Designing a minibinder for an antirepressor protein

The target is the antirepressor protein C-terminal domain-containing protein from unclassified Caudoviricetes.

Target sequence: MNQLITASQKTMDSLDLFVIVNDSREFAGESKVRLNDFHARVIDELEGEHYESFVVQNPNKTETICYRLTLDQCMLVAMRESKSVRKVVIAKMRELESQQTPKIPQTYAEALQLAADQARQLELAAPKVAFVDNLVEREGLMTATQVAQKHKKSAVWLNKFLDEVGVYNKSLKRSRAFQQWFIDKGYGEMKQTELGYSQALFSNAGEVWINEKLISEGAI

Starting binder sequence: SRKEEIKDQLEGLLEMVENGEYSKENQRLALRVIYYEYKEEGFDDPEIKALIIEVYQEIEEYQ

Predicted structure:
Amino acid sequence: MNQLITASQKTMDSLDLFVIVNDSREFAGESKVRLNDFHARVIDELEGEHYESFVVQNPNKTETICYRLTLDQCMLVAMRESKSVRKVVIAKMRELESQQTPKIPQTYAEALQLAADQARQLELAAPKVAFVDNLVEREGLMTATQVAQKHKKSAVWLNKFLDEVGVYNKSLKRSRAFQQWFIDKGYGEMKQTELGYSQALFSNAGEVWINEKLISEGAI
Amino acid sequence: SRKEEIKDQLEGLLEMVENGEYSKENQRLALRVIYYEYKEEGFDDPEIKALIIEVYQEIEEYQ
């Protein structure tokens, strides 16, 4: 009898199992486990068995190793938990195993996507979003995306170059703000949206300067 | 503090996204790691939640 795992076998990543375990511990009045400690438990439990892993590249050049676990492997990991936590984990595994309808994850990603969609719909419906778009078109201002598209490059690529040549103020980690000299030369303008963030927009003169700078630096 | 460490991680991830470092799939996974580390701390911080949403939006709008 062939007992091999098929490619269609249901799996759960270790981040999702971690949440199930910690939510179950919290409900049972137990201390939460830290993610690194949880992953150490997974490795120890699965020692000597075949398992899938994948690497997540974090900020600061660090890595987090995660695992894709079969339902049996999840149950092996869960055996280290208390009776009440094991029962919750097993019930969740059985729920996933029996689902044949579209799987609607109850993950943080679904919650974040809903919140982001609601925020985006409010932003798009606001007259201020339409005002920014109209301003860009009427005044000949361009976004970094529009400037980069003329060179068949991404906005991210262009913004990295502009950081390197001193166009942006590097002291502002979360927003791209022009250095004053770039504004004073008429190459760019900062426009504020009603949502409170500033947007860096490029003039036609700014685009010409960027093109000449890209050529002189050998970037194109 | 743990709040400041999480904020630093989220700001670092935002820079990764803006710089186009690694795949979009990796950026999503890195956000999941930070989010779960935030949840394990047990505090509720509106600034951190807003920053998580901002990073998520940037991931989905770039590339």
């Amino acid at each position: 009898m062939n007992q091999l795992i098929t490619a269609s076998q249901k799996t759960m990543d270790s981040l999702d199992l971690f949440v199930i375990v910690n939510d179950s511990r919290e409900f049972a009045g137990e201390s939460k486990v830290r993610l690194n400690d949880f992953h150490a438990r997974v490795i120890d439990e699965l020692e000597g068995e075949h398992y899938e892993s994948f690497v997540v590249q974090n900020p600061n050049k660090t890595e987090t190793i995660c695992y894709r676990l079969t339902l049996d492997q999840c149950m092996l990991v869960a055996m280290r938990e208390s009776k009440s936590v094991r029962k919750v984990v097993i019930a969740k595994m059985r729920e996933l195993e029996s689902q044949q309808t579209p799987k609607i994850p109850q993950t943080y990603a679904e919650a974040l996507q809903l919140a982001a969609d609601q925020a985006r719909q409010l932003e798009l419906a606001a007259p201020k979003v339409a005002f920014v778009d109209n301003l860009v078109e009427r005044e000949g201002l361009m976004t970094a995306t529009q400037v980069a598209q003329k060179h068949k490059k991404s906005a991210v690529w262009l913004n990295k170059f502009l950081d390197e040549v001193g166009v942006y103020n590097k002291s502002l980690k979360r927003s791209r703000a022009f250095q004053q000299w770039f504004i004073d030369k008429g190459y760019g303008e900062m426009k504020q949206t009603e949502l409170g963030y500033s947007q860096a927009l490029f003039s036609n003169a700014g685009e010409v300067w960027i093109n000449e700078k890209l050529i002189s630096e050998g970037a194109i | 503090s743990r709040k400041e460490e999480i904020k630093d991680q989220l700001e670092g991830l935002l820079e990764m996204v803006e710089n186009g470092e690694y795949s979009k799939e990796n950026q999503r996974l890195a956000l999941r790691v930070i989010y779960y580390e935030y949840k394990e701390e047990g505090f509720d911080d509106p600034e951190i939640k807003a920053l998580i949403i901002e990073v998520y939006q940037e991931i989905e709008e770039y590339q």

Every structure and every shift in binding described here is computed, not measured.

1. Binder Tyr36, in helix 2, rests against target Leu15, Phe18, Val19 and Tyr108 and hydrogen-bonds to Asp16. Does the Tyr36Trp variant lose or gain predicted affinity relative to the parent sequence? Result: It is predicted to lose a great deal, and Tyr36 stays. No reliable binding arrangement emerges. Tryptophan's double ring is probably too bulky for this hydrophobic patch.

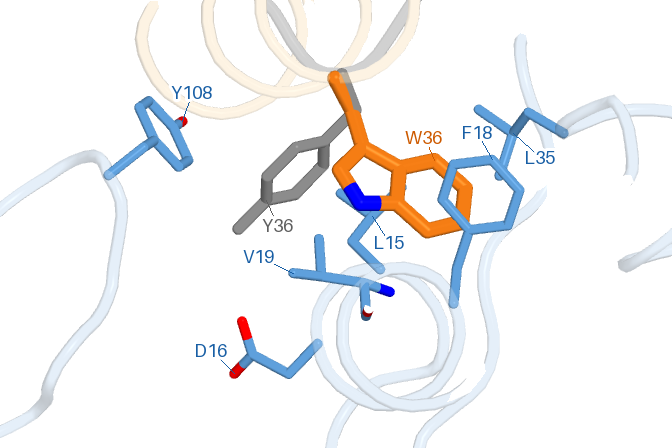
Tyr36Trp is overlaid on the earlier pose, with the old side chain gray, the new one orange, and target Leu15, Asp16, Phe18, Val19, Leu35 and Tyr108 blue. These views use one predicted model apiece and draw its polar contacts as dashes; the description keeps to bonds found in a majority of the models.

2. In binder helix 2, Asn26 hydrogen-bonds to the backbone of target Gln57, while Glu40 bonds to the backbone of target Leu35 and touches Phe18 and Arg34. What do Asn26Lys and Glu40Asp together do to predicted affinity? Result: They reduce it sharply in the model, and neither is kept. The binder cannot be placed with confidence. Both backbone bonds may depend on side-chain length, though the two effects cannot be separated here.

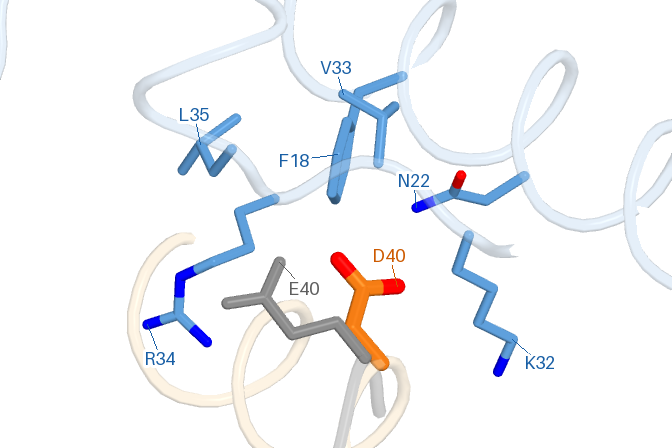
Glu40Asp is overlaid on the earlier pose beside target Phe18, Arg34 and Leu35.

3. Suppose the parent sequence acquires only Asn26Gly, at the residue that touches target Gln57 and bonds to its backbone. Which way does modelled binding move? Result: Far downward, the prediction says, so Asn26 stays. Again there is no dependable pose. Glycine has no side chain to make the bond and tends to loosen helices, and either effect could explain the loss.

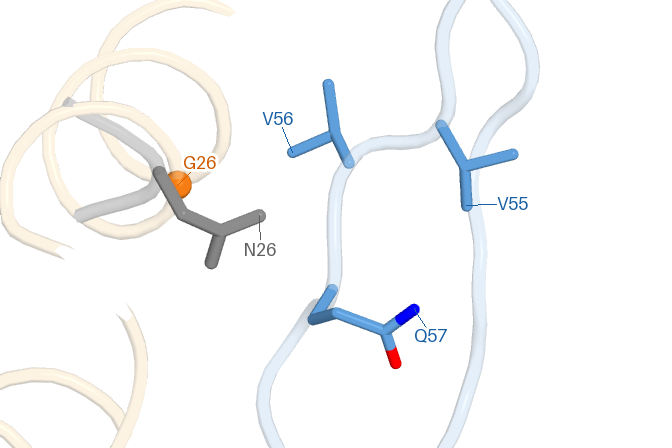
Asn26Gly is overlaid on the earlier pose beside target Val55, Val56 and Gln57.

4. Binder Lys49, in helix 3, makes no lasting contact with the target. Does Lys49Glu lose or gain predicted affinity? Result: It is predicted to gain, and this variant becomes the parent sequence. Glu49 makes no lasting contact either, so the contacts do not explain the gain. Reversing the charge may improve the binder's overall electrostatics.

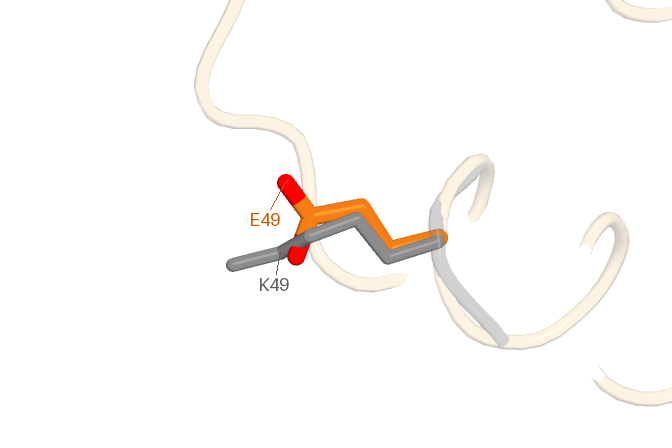
Lys49Glu is shown with no target residue near enough to draw.

5. Binder Tyr35, in helix 2, leans on target Tyr108. What does Tyr35Gln do to predicted affinity? Result: Computed affinity falls, and Tyr35 stays. Gln35 holds no steady contact, and the binder shifts. Its Lys39 gains a salt bridge to target Asp23, but its Arg32 leaves target Tyr108 and its Ile53 leaves target Ala115 and Ala116. The aromatic ring probably helps seat this side of the binder.

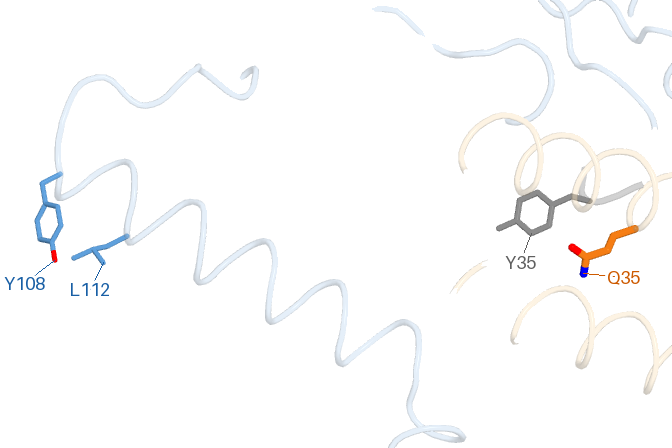
Tyr35Gln is shown with target Tyr108 and Leu112.

6. Binder Ile53, in helix 3, lies against target Ala115 and Ala116. If the parent sequence takes on Ile53Gln, where does modelled binding go? Result: Downward, by prediction, and the change is dropped. Gln53 only grazes target Lys128, and the shifted binder loses packing against target Tyr108 and Leu112. A polar amide seems a poorer partner for the two alanines than isoleucine.

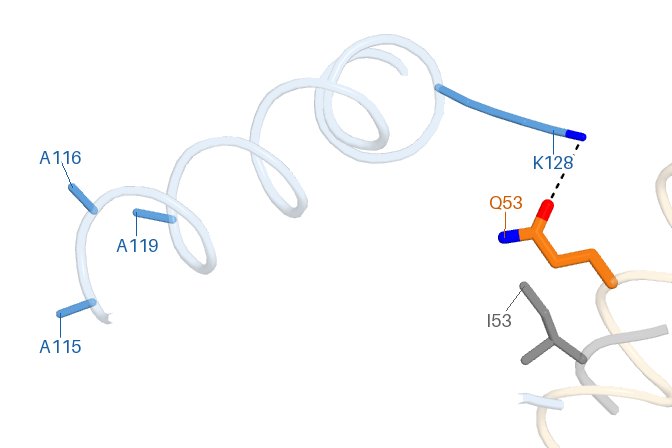
Ile53Gln is shown with target Ala115, Ala116, Ala119 and Lys128.

7. In binder helix 2, Arg32 forms salt bridges with target Asp13 and Asp16 and touches Leu15 and Tyr108. Binder Tyr36 covers target Leu15, Phe18 and Val19. Does a variant with Arg32His and Tyr36Met lose or gain predicted affinity? Result: It is predicted to lose heavily and is set aside. No trustworthy pose is found. Histidine is short and mostly uncharged, and methionine lacks a ring, so either change could be responsible.

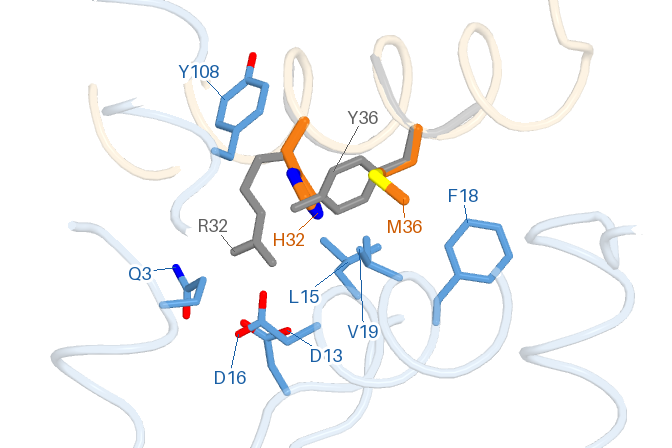
Arg32His and Tyr36Met are overlaid on the earlier pose near target Asp13, Leu15, Asp16, Phe18, Val19 and Tyr108.

8. Binder Ala30, in helix 2, just brushes target Val56, Gln57 and Asn58. What does Ala30Ser do to predicted affinity? Result: It raises the computed affinity, and Ser30 joins the parent sequence. Serine hydrogen-bonds to target Asn58. The pose shifts, costing binder Ile53 its contact with target Ala116 and binder Tyr56 a hydrogen bond to target Gln113. A small hydroxyl beside the target strand apparently outweighs those losses.

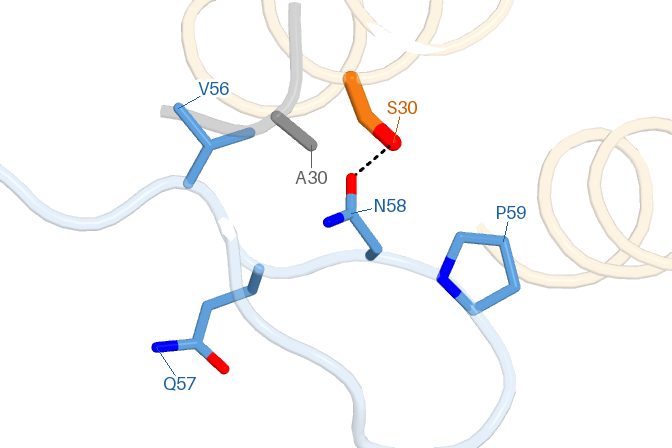
Ala30Ser is shown with target Val56, Gln57, Asn58 and Pro59.

9. In binder helix 2, Glu25 has no stable target partner, while Glu40 touches target Arg34 and bonds to the backbone of Leu35. With Glu25Trp and Glu40Asp, which direction does modelled binding take? Result: A steep fall is expected, and neither change is kept. The binder's placement becomes uncertain. Aspartate may be too short to reach the backbone, but Glu40Asp again has a companion that could share the blame.

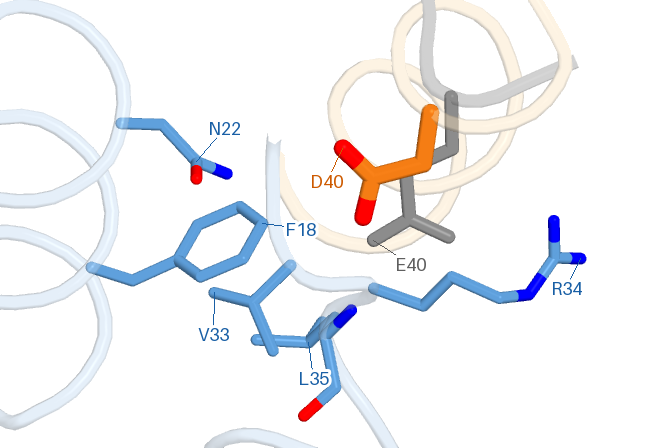
Glu40Asp is overlaid on the earlier pose near target Val33, Arg34 and Leu35.

10. Binder Leu31, in helix 2, has no regular contact with the target. Is Leu31Lys a loss or a gain in predicted affinity? Result: A large predicted loss, so Leu31 stays. Lysine finds no target partner, and the binder shifts, losing the packing of its Asn26 on target Gln57 and its Tyr36 on target Leu15. Leucine may support the binder's own fold in a way that a charged residue cannot.

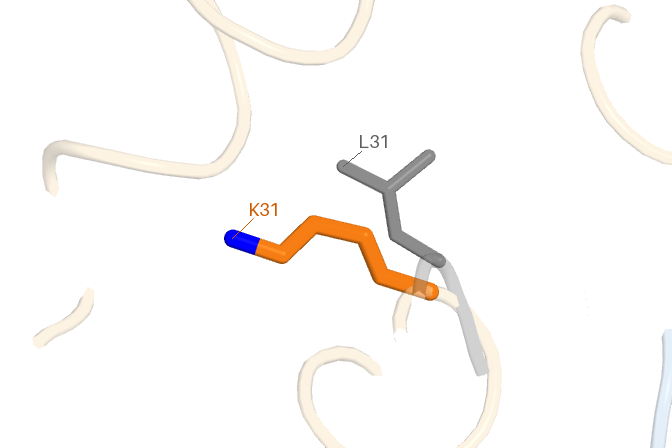
Leu31Lys is shown with no target residue within drawing range.

11. Neither binder Glu25, in helix 2, nor Glu49, in helix 3, steadily touches the target. What do Glu25Met and Glu49Trp do to predicted affinity? Result: They reduce it greatly in the model, and both glutamates stay. Trp49 reaches target Leu112 as the pose shifts, so an added contact is no guarantee of improvement. Losing two negative charges may matter, but the contacts leave the cause open.

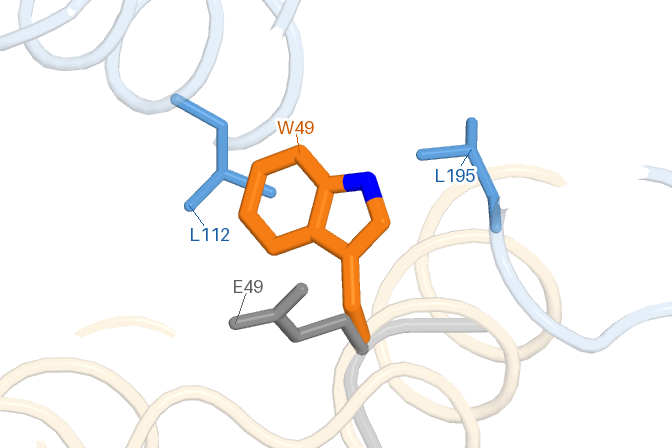
Glu49Trp is shown with target Leu112 and Leu195.

12. In binder helix 2, Val33 touches target Leu15 and Thr64, and binder Tyr36 lies over target Leu15, Phe18 and Val19. If the parent sequence acquires Val33Ile and Tyr36Phe, which way does modelled binding move? Result: Upward, by prediction, and both changes are carried forward. Ile33 keeps valine's contacts and adds target Leu35 and Val56, while Phe36 covers the same patch as tyrosine. The pose shifts, and binder Met16 gains contact with target Asn58 as binder Arg32 loses its bridge to target Asp13. Fuller hydrophobic packing is the likely benefit, though neither change can be credited alone.

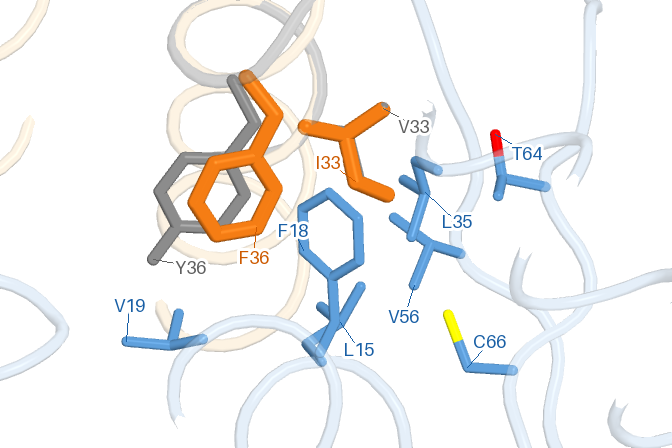
Val33Ile and Tyr36Phe are shown with target Leu15, Phe18, Val19, Leu35, Val56 and Thor64.

13. Binder Ile52, in helix 3, has no persistent target contact. Does Ile52Met lose or gain predicted affinity? Result: Neither, as the prediction is about the same, and Ile52 stays. Met52 also lacks a target partner, although the binder adopts a different pose. This position may simply accept either hydrophobic side chain.

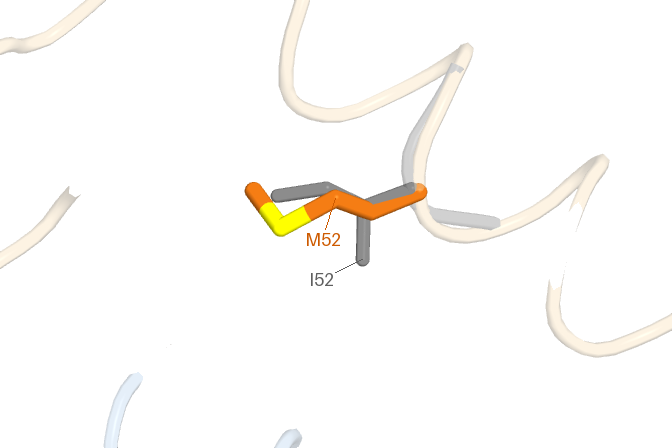
Ile52Met is shown with no target residue close enough to appear.

14. In helix 2, binder Asn26 hydrogen-bonds to the backbone of target Gln57, and binder Ser30 to target Asn58. What do Asn26Arg and Ser30Gln do to predicted affinity? Result: Computed affinity drops sharply, and both are discarded. No convincing pose remains. Longer side chains probably fit poorly where the helix meets the target strand, though either change might dominate.

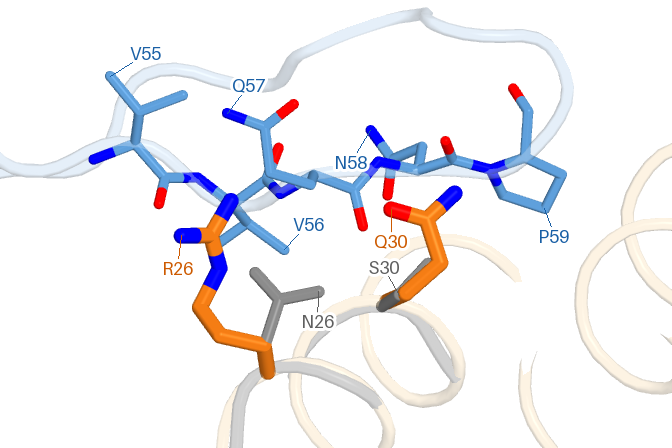
Asn26Arg and Ser30Gln are overlaid on the earlier pose beside target Val55 through Pro59.

15. Binder Tyr22, in the loop before helix 2, rests on target Gln57. Given Tyr22Phe, where does modelled binding go? Result: Probably nowhere, since the prediction stays about flat, and Tyr22 is retained. Phe22 keeps the contact, which suggests that the hydroxyl is dispensable. A shift brings binder Glu11 against target Arg174 and binder Tyr62 against target Val156, without clear benefit.

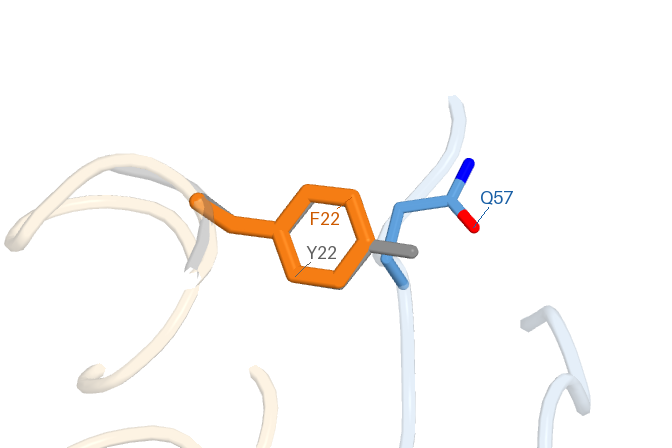
Tyr22Phe is shown with target Gln57.

16. In the current parent sequence, Ile53 of helix 3 no longer holds a steady target contact. Does Ile53Val lose or gain predicted affinity? Result: Neither a clear gain nor a clear loss is predicted, and Ile53 stays. The pose shifts, and Val53 likewise has no lasting partner. Trimming the side chain presumably costs little when it stays hydrophobic and is not pressed against the target.

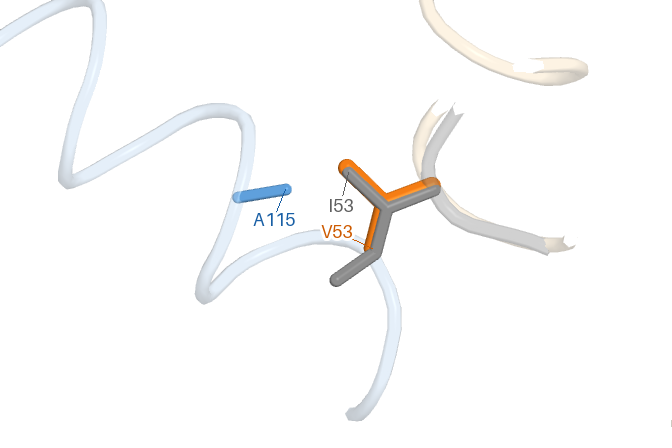
Ile53Val is shown with target Ala115.

17. Binder Leu14, in helix 1, touches target Arg174, and binder Arg32, in helix 2, pairs with target Asp16. What do Leu14Ile and Arg32Ala do to predicted affinity? Result: They cut it severely in the model, and neither is kept. The binder sits differently, with Ile14 lacking a steady contact and Ala32 against target Tyr108. The missing salt bridge is a plausible cause, but the change in helix 1 may contribute.

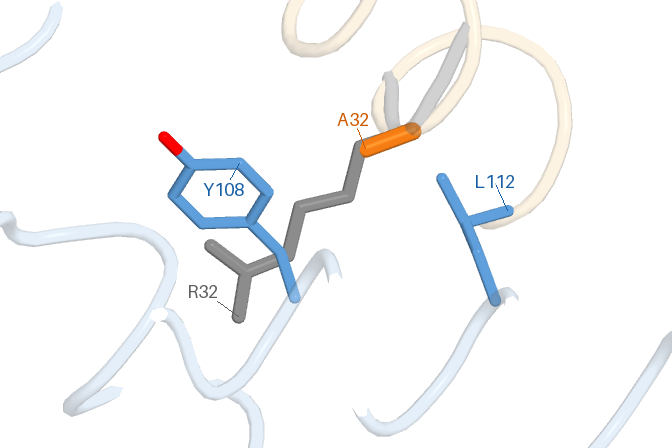
Arg32Ala is shown with target Tyr108 and Leu112.

18. Binder Ile33, in helix 2, nestles among target Leu15, Leu35, Val56 and Thr64, while binder Ile53, in helix 3, has no steady partner. If the parent sequence acquires Ile33Trp and Ile53Ser, which way does modelled binding move? Result: Far downward, by prediction, and both isoleucines stay. In a different pose, Trp33 touches target Leu15, Leu35, His39, Thr64 and Cys66, and Ser53 skims target Tyr108. Tryptophan may overfill the site, serine may weaken helix 3, or both.

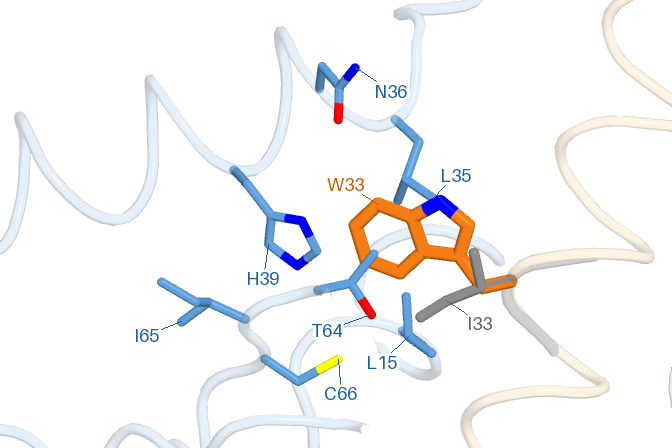
Ile33Trp is shown with target Leu15, Leu35, His39, Thor64 and Cys66.

The best design is variant 12, which carries Ala30Ser, Val33Ile, Tyr36Phe and Lys49Glu. It is predicted to bind far better than the starting sequence, with a confidently modelled interface.

Final binder sequence: SRKEEIKDQLEGLLEMVENGEYSKENQRLSLRIIYFEYKEEGFDDPEIEALIIEVYQEIEEYQ

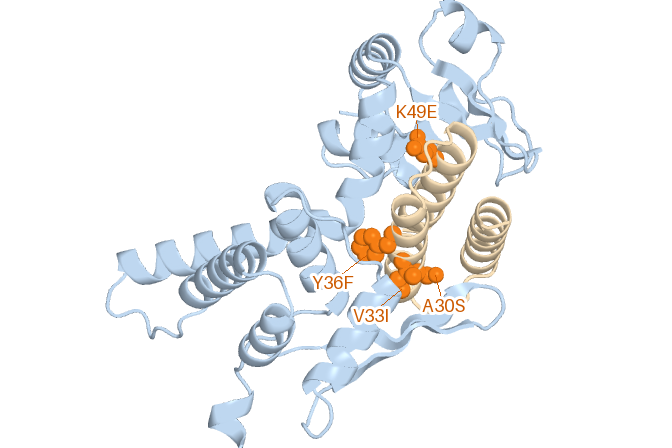
The whole final complex shows the target in pale blue and the binder in pale orange, with side chains that differ from the start as orange spheres.

What, then, does this target want from a binder? The predictions favor an interface carried by helix 2, with a hydrophobic center. There, binder Ile33 meets target Leu15, Leu35, Val56 and Thor64, and the single ring of binder Phe36 covers target Leu15, Phe18 and Val19.

On one side they favor short polar side chains, with binder Asn26 and Ser30 bonding to the target strand at Gln57 and Asn58. Elsewhere they favor long charged ones: binder Arg32 pairs with target Asp16, and binder Glu40 and Glu41 with target Arg34, while Glu40 also reaches the backbone of target Leu35. At the rim, binder Leu14 and Glu18 meet target Arg174, and binder Met16 and Tyr22 lie along target Gln57 to Pro59. Away from the interface, the predictions prefer leucine at binder position 31 and glutamate at 49.

In the binder, they argue against tryptophan at 36, glycine at 26, lysine at 31 and glutamine at 35 or 53. With less certainty, because these changes come in pairs, they also disfavor long side chains at 26 and 30, tryptophan at 33, shortening Glu40, removing Arg32 and making positions 25 and 49 hydrophobic.